# Shaping a minibinder against ADP-ribosyl-(dinitrogen reductase) hydrolase

The surface this binder covered had two parts: a loop carrying exposed leucines and a phenylalanine among charged side chains, and one face of a nearby helix, with a tryptophan from a strand close by. The target was annotated as an ADP-ribosyl-(dinitrogen reductase) hydrolase from Pseudomonadota, possibly just one domain of it. All structures and outcomes here were computed, and none was measured at the bench.

Target sequence: MGIIISKQILEKLTDRHGVSEKEVHEAFDNRTGKLLFDLREQHATDPRTQWFIALTNHRRLLKVCFVPREGNVHIRTAYIASDEELRIYRAHGKPSDF

Starting 80-residue minibinder: NKGGKKLSRKEVIKKAIEEVKKALKTGDYVIAIYALAKLFKNNLSDKEFNKILEILYSMLAAEDKRAAFKKFLKLLRKAQ

This is the structural model for those sequences.
């Protein structure tokens, strides 16, 4: 399974969200909770977008949204989770380390 | 054109009940959850939608989705 981040997405992550490609990999490596379907998306992706929250190695709570495609995960976005996203993820993703 | 105008609370609840009833007849529960999420997101405040999202995620995770939908139908009818 590979993590695919397009150049355009990576520029948005770094410039707009202050998130590095390394932090995205850390989030996948450190994930303790479930993957959730993205019920907020206005337009259906195919396959449907999934998301999770995980700690980076420096303990940032990173939300990662991706589409699973052809055995890889294609990153849609990643940013520091909001308090409301944390509340939802704690209840339904059930992480063990936050 | 509903694309630009929010439905009233009564219209939202009525449409939500229609979606739930359709899912109970067809068994298309996952499709219905996405349709409900879109209906609520387009017509409720962010705060109200976030509360509904917790319910929708519980329904999506439920092993017995039929029972979850029947429970949600009762909740919607009380809100009418």
């Amino acid at each position: 399974m590979g993590i695919i981040i397009s150049k355009q997405i990576l520029e948005k992550l770094t410039d707009r969200h202050g998130v590095s490609e390394k932090e995205v990999h850390e989030a996948f490596d450190n994930r303790t909770g479930k993957l959730l379907f993205d019920l907020r998306e206005q337009h259906a992706t195919d396959p449907r977008t999934q998301w999770f929250i995980a700690l980076t190695n420096h303990r940032r709570l990173l939300k990662v949204c991706f589409v699973p495609r052809e055995g890889n995960v294609h990153i849609r976005t990643a940013y520091i989770a909001s308090d409301e996203e944390l509340r939802i993820y704690r209840a339904h993703g059930k992480p063990s380390d936050f | 054109n509903k694309g630009g105008k929010k439905l009233s609370r009564k219209e939202v609840i009525k449409k939500a009940i229609e979606e739930v009833k359709k899912a109970l007849k067809t068994g298309d529960y996952v499709i219905a959850i996405y349709a409900l999420a879109k209906l609520f997101k387009n017509n409720l405040s962010d705060k109200e939608f976030n509360k509904i999202l917790e319910i929708l995620y519980s329904m999506l995770a439920a092993e017995d989705k039929r029972a979850a939908f029947k429970k949600f139908l009762k909740l919607l009818r009380k809100a009418q």

The binder met the target with its second and third helices. From helix 2, I33, Y34 and A37 gathered around target L39, while K41 and N42 reached target R40 and Q42. Helix 3 spanned the loop and the target helix with N50, L53, Y57 and L60. In each round, a script mutated the incumbent, the best design so far.

## The center and the loop around target L39

Round 1 made L53->K + E54->D + Y57->F on helix 3. L53 had rested against target L39, R40 and I88, and E54 near the like charge of target E84. Y57 had nestled among target L36, F37, L39, W51, I88 and H92, hydrogen bonding to W51 and the backbone of F37 and L39. Predicted binding was far weaker, with no reliable placement of the binder. Burying a lysine and removing the tyrosine hydroxyl were both plausible causes.

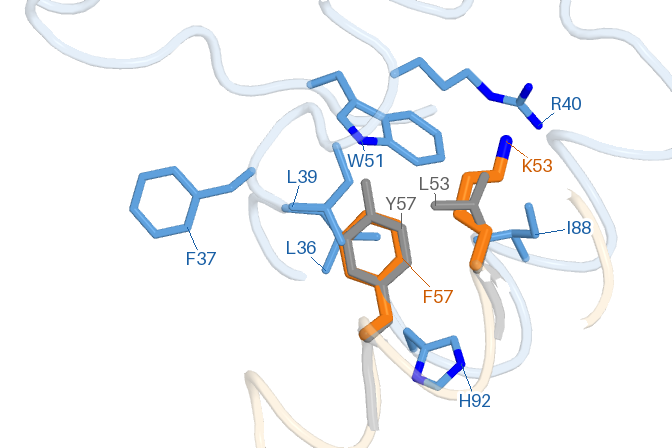
Y57->F and L53->K overlaid on the earlier pose, near target L39, W51 and I88, with old side chains gray, new ones orange and target residues blue. Each close-up shows one of several predicted models, with close polar atoms joined by dashes; the discussion ignores those that don't recur across predictions.

Round 2 tried K41->E + F49->Q. K41 had leaned on target R40, while F49, on helix 3, only grazed L39 and R40. Predicted affinity was much lower, and the docking became uncertain. Such modest contacts hardly explained the loss, although F49 may also have supported the binder's own core.

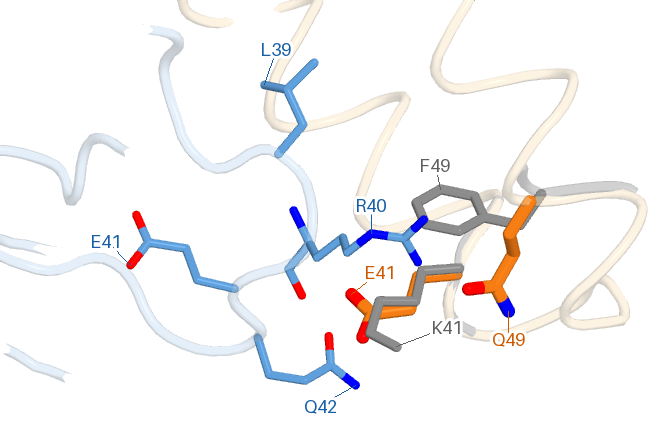
K41->E and F49->Q overlaid on the earlier pose, beside target L39, R40, E41 and Q42.

In round 3, Y34->N + K41->M + E54->K replaced the helix 2 ring lying against target F37, L39 and R48, the lysine on target R40 and the glutamate near target E84. The combination was computed to be strongly unfavorable, and no binding mode was clear. Any relief of charge repulsion was apparently outweighed, perhaps by loss of the aromatic cover over the loop.

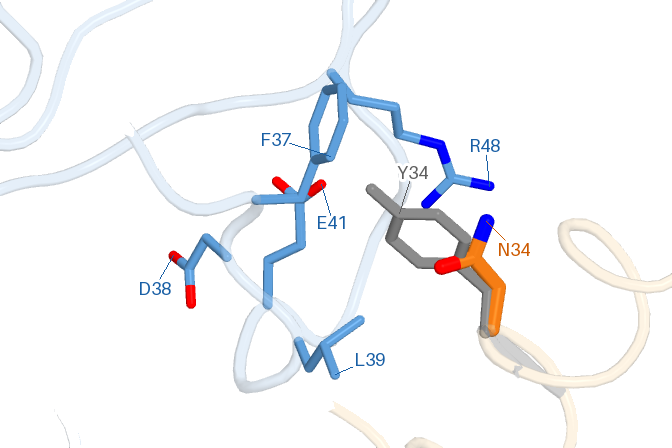
Y34->N overlaid on the earlier pose, with target F37, L39 and R48.

Round 4, Y34->F + F49->Y, removed a hydroxyl from the ring contacting target F37, L39 and R48 and added one to the ring skimming L39 and R40. This variant was expected to be a far weaker binder, so the starting design remained the incumbent. Without a dependable complex to inspect, neither mutation could be singled out.

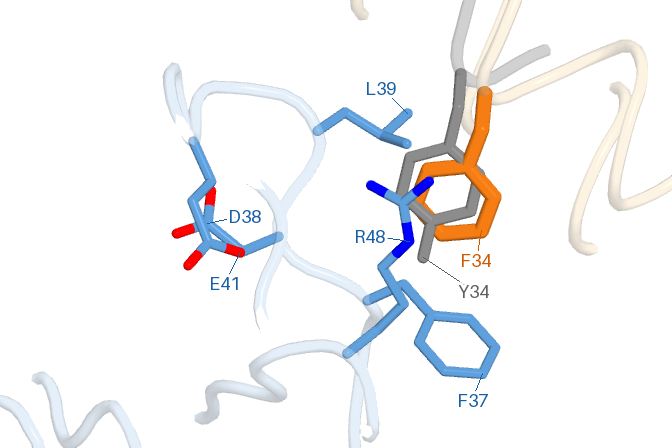
Y34->F beside target F37, L39 and R48.

## The edge along target F37 and H92

Round 5 introduced V30->L + A61->V, on helices 2 and 3 respectively, where neither residue had touched the target consistently. Predicted binding was stronger, and the variant became the incumbent. L30 reached target F37, and V61 brushed L36 and H92. Binder L60 also picked up target L39, while K41 let go of R40. The larger nonpolar side chains probably extended the hydrophobic patch, though their contributions were not separated.

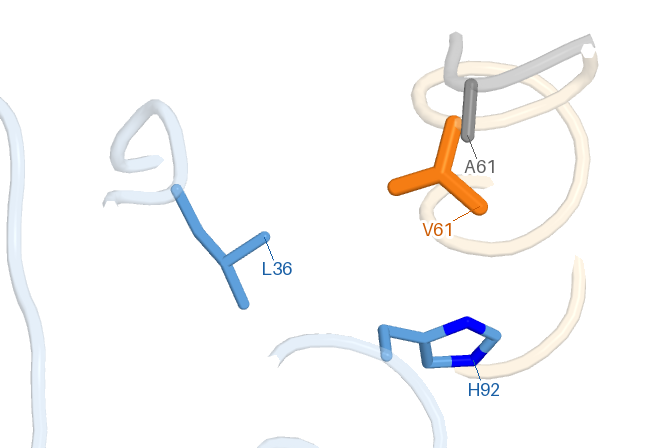
A61->V beside target L36 and H92.

Round 6 made Y34->F alone, at the ring facing target F37, L39 and R48. Predicted affinity was higher, and the mutation was carried forward. F34 kept the same partners and binder L60 lost target L39, so the contacts did not explain the gain. Perhaps the hydroxyl had been costly to desolvate. The result cast suspicion on F49->Y in round 4, although the background differed.

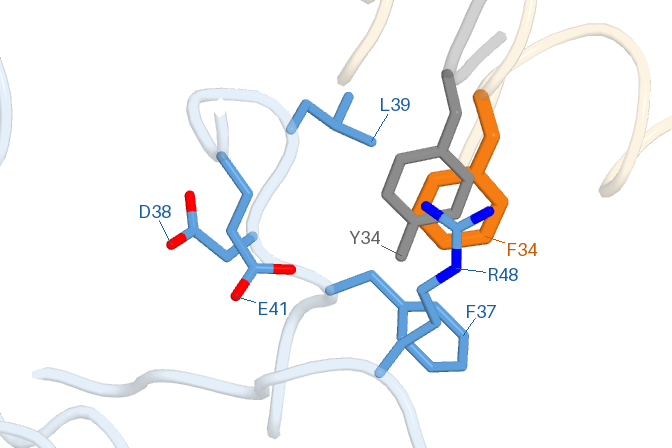
Y34->F among target F37, D38, L39, E41 and R48.

## Helix 3 between the loop and the target helix

Round 7 combined L53->W + Y57->T. L53 had fitted against target L39, R40 and I88, while Y57 bridged loop and helix and hydrogen bonded to the loop backbone and W51. The pair was computed to be highly unfavorable, leaving the binder's position unresolved. Threonine was likely too short for those bonds, and tryptophan may have crowded the leucine's space.

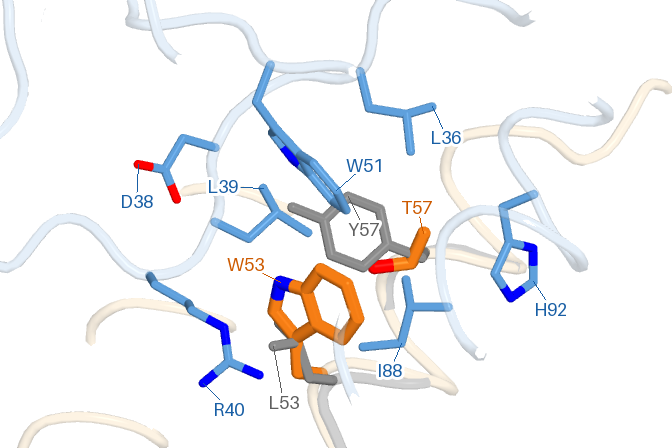
Y57->T and L53->W overlaid on the earlier pose, among target L39, R40, W51 and I88.

Round 8, L60->Q, changed a leucine in contact with target F37. Predicted binding was weaker. The glutamine still lay against F37 and even added a hydrogen bond to its backbone. Presumably that bond could not repay the cost of stripping water from an amide and giving up leucine's nonpolar surface.

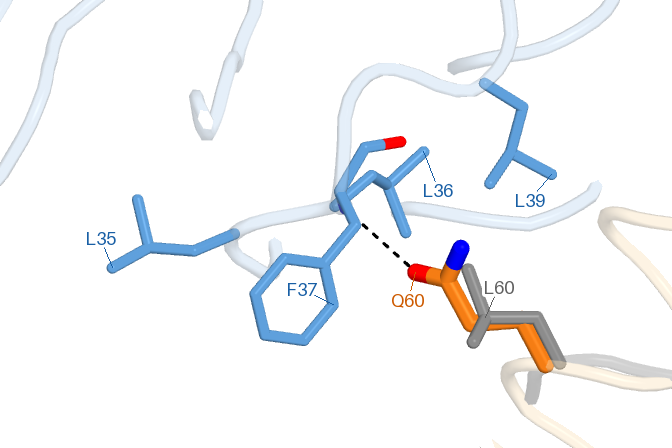
L60->Q beside target L35, L36, F37 and L39.

In round 9, F49->D + L56->I altered two marginal contacts: F49 with target L39 and R40, and L56 with L39. Predicted affinity was far lower, and no trustworthy complex emerged. An aspartate near target R40 might look attractive, but a charge at 49 may have disturbed the binder's core, and beta-branched isoleucine suits a helix less well than leucine.

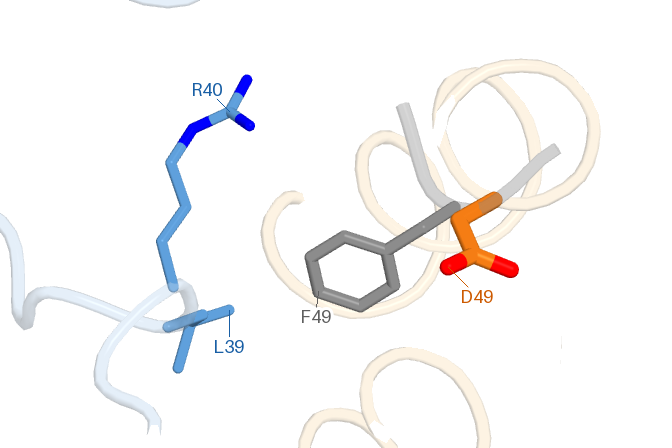
F49->D overlaid on the earlier pose, near target L39 and R40.

Round 10 tested E54->F, at a glutamate that in the incumbent hydrogen bonded to target H92. Predicted binding was essentially unchanged, and the mutation was not kept. The ring spread over target R87, I88, A91 and H92, with a backbone hydrogen bond to H92. The added nonpolar contact may have roughly balanced what the glutamate had offered.

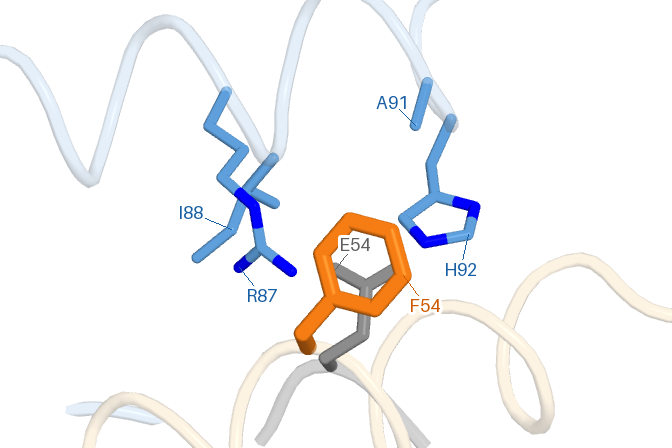
E54->F against target R87, I88, A91 and H92.

Round 11 made N50->S, shortening a side chain that hydrogen bonded to target R40. The mutation was computed to be about neutral, and N50 stayed. Serine bonded to target E84 instead, apparently trading one polar interaction for another of similar worth.

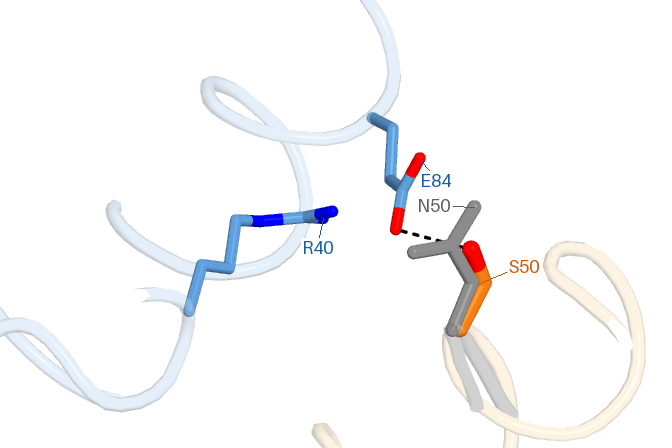
N50->S with target R40 and E84.

Round 12 brought L53->E + Y57->N + L60->Y. L53 had contacted target L39, R40 and I88, Y57 had linked the loop to W51 and the target helix, and L60 had met F37. The variant was expected to be a much weaker binder, and its orientation was uncertain. A buried carboxylate and loss of the central ring were likely liabilities, while the effect of Y60 could not be read separately.

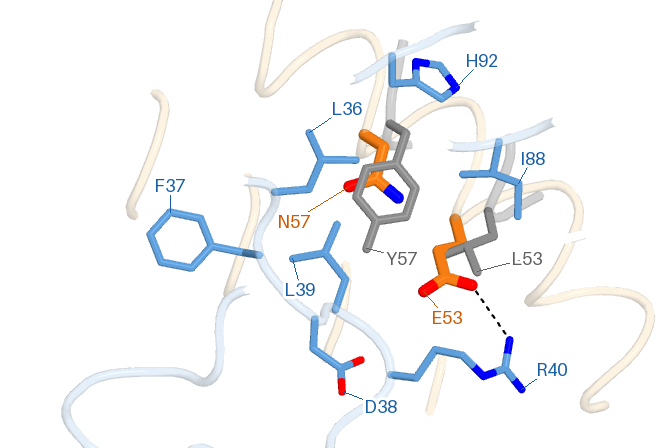
Y57->N and L53->E among target L36, L39, R40, I88 and H92.

## The flanks at target F37, R48 and H92

Round 13 tried F34->Y + E54->P + V61->E. F34 had covered target F37, L39 and R48, E54 had bonded to H92, and V61 by now sat against that histidine. Predicted binding was much weaker, with no credible docking. Proline, which lacks the backbone NH a helix needs, may have distorted helix 3, adding to any cost of the two polar substitutions.

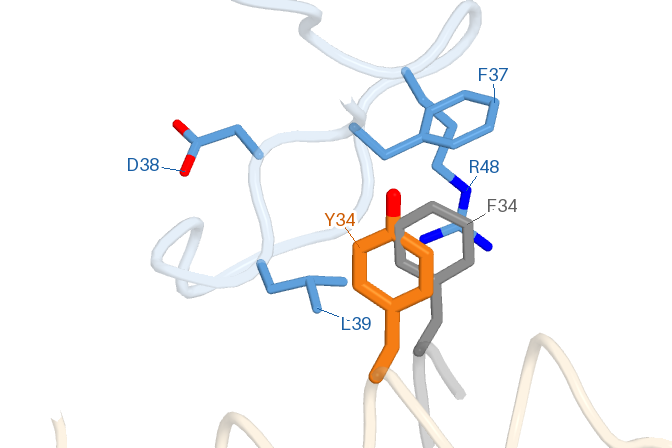
F34->Y beside target F37, D38, L39 and R48.

Round 14, F34->Y + V61->S, again changed the ring over target F37, L39 and R48 and the valine against H92. Predicted affinity was lower. Y34 retained L39 and R48 but lost F37, and S61 made no lasting contact. Both flanks had shed nonpolar contact, a likely cause that agreed with rounds 5 and 6.

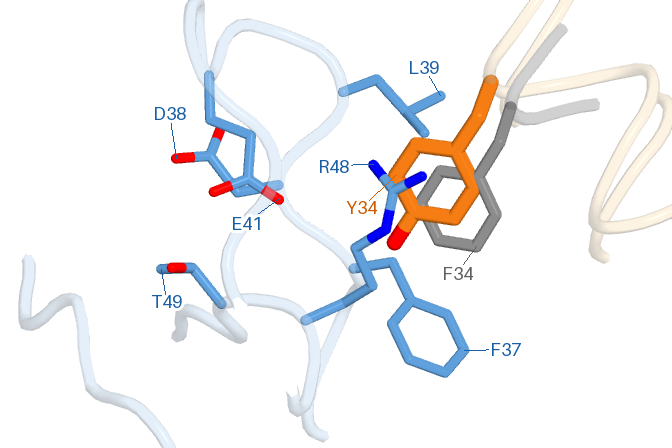
F34->Y with target F37, L39, R48 and T49.

Round 15 made L30->M + F34->N + V61->A, where L30 had touched target F37, F34 had touched F37, L39 and R48, and V61 had touched H92. The set was computed to be strongly unfavorable. M30 still reached F37, but N34 offered only a hydrogen bond to R48, and A61 no longer engaged the target. Binder Y57 also lost its bond to the L39 backbone, and L60 its contact with F37, suggesting that the flanks helped hold the center in place.

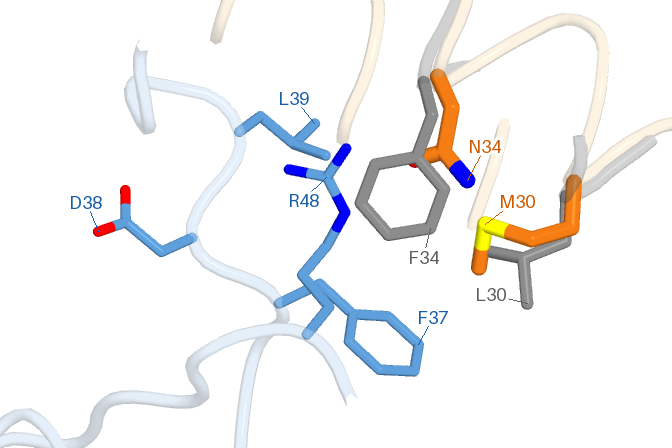
F34->N and L30->M beside target F37, D38, L39 and R48.

In round 16, L30->I + F34->R + L60->V changed the residues surrounding target F37, with F34 also meeting L39 and R48. Predicted binding was far weaker, and the binder could not be placed with confidence. Arginine may have been repelled by target R48, and the beta-branched replacements may have fitted F37 poorly.

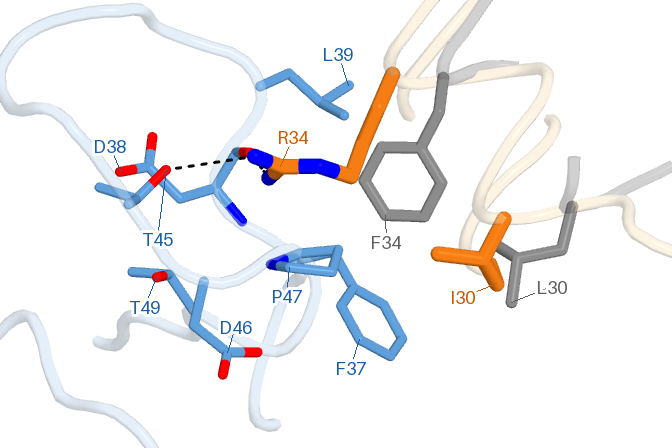
F34->R and L30->I near target F37, D38, L39 and D46.

## The middle of helix 3 and target H92

Round 17 combined D46->E + E54->F + S58->G, all on helix 3. D46 had no persistent partner on the target, E54 had hydrogen bonded to target H92, and S58 had just grazed it. Predicted affinity was higher, and all three mutations entered the incumbent. F54 again covered target R87, I88, A91 and H92 and made a backbone hydrogen bond to H92. E46 stayed clear of the target, and G58 touched H92 only lightly. Since E54->F alone had been neutral, one or both companions seemed to matter, but the contacts did not show how.

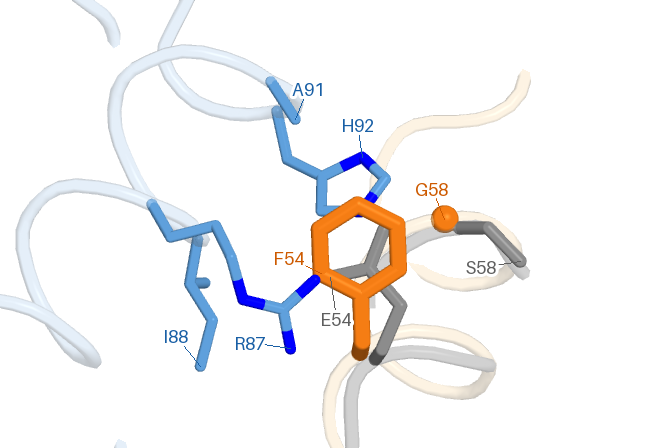
E54->F and S58->G against target R87, I88, A91 and H92.

Round 18 made Y57->K alone. The tyrosine had sat among target L36, L39, W51, I88 and H92, bonding to W51 and the backbone of F37 and L39. The variant was expected to be a far weaker binder, and no well-defined complex remained. This isolated the importance of position 57: a flexible, charged lysine presumably could replace neither the ring's fit nor its precisely held hydroxyl.

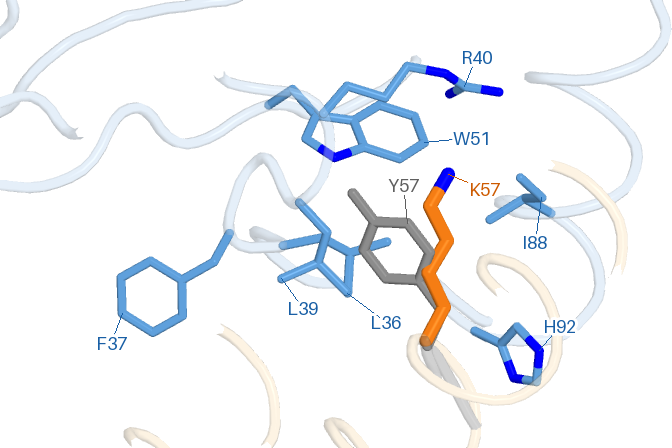
Y57->K overlaid on the earlier pose, among target L36, F37, L39, W51, I88 and H92.

## The whole interface

The best design was the one from round 17, carrying V30->L + Y34->F + D46->E + E54->F + S58->G + A61->V. Its predicted binding was far stronger than the starting design's, and its interface was modelled with confidence.

Final sequence: NKGGKKLSRKEVIKKAIEEVKKALKTGDYLIAIFALAKLFKNNLSEKEFNKILFILYGMLVAEDKRAAFKKFLKLLRKAQ

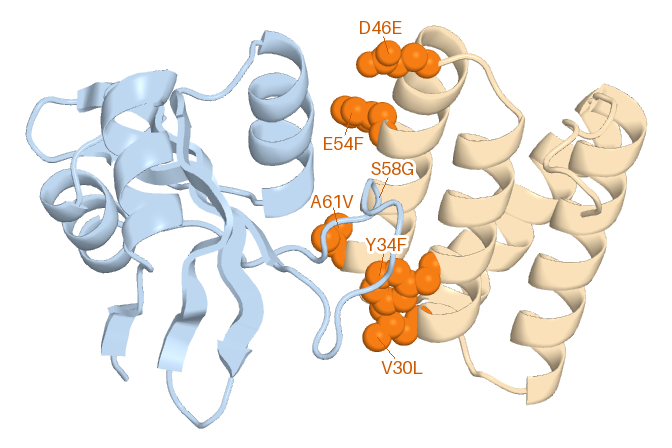
The final complex, with the target pale blue, the binder pale orange and side chains that differ from the start as orange spheres.

The predictions favored a hydrophobic face built around binder Y57, whose ring bridged the target's loop and helix while its hydroxyl could bond to the loop backbone and W51. Binder I33, A37 and L53 enclosed target L39, though none was tested alone. Target F37 was best served by nonpolar L30, F34 and L60, with phenylalanine preferred to tyrosine at 34. Against the target helix, the favored design used valine at 61 and phenylalanine at 54, the latter a gain only alongside E46 and G58. Near target R40, it retained K41 and F49, and position 50 accepted asparagine or serine.

The predictions argued against replacing Y57, or trading nonpolar contact around target F37 for a hydrogen bond. Less certainly, because these came only in combinations, they also disfavored charge at binder position 53, polar groups at 49 and proline within helix 3.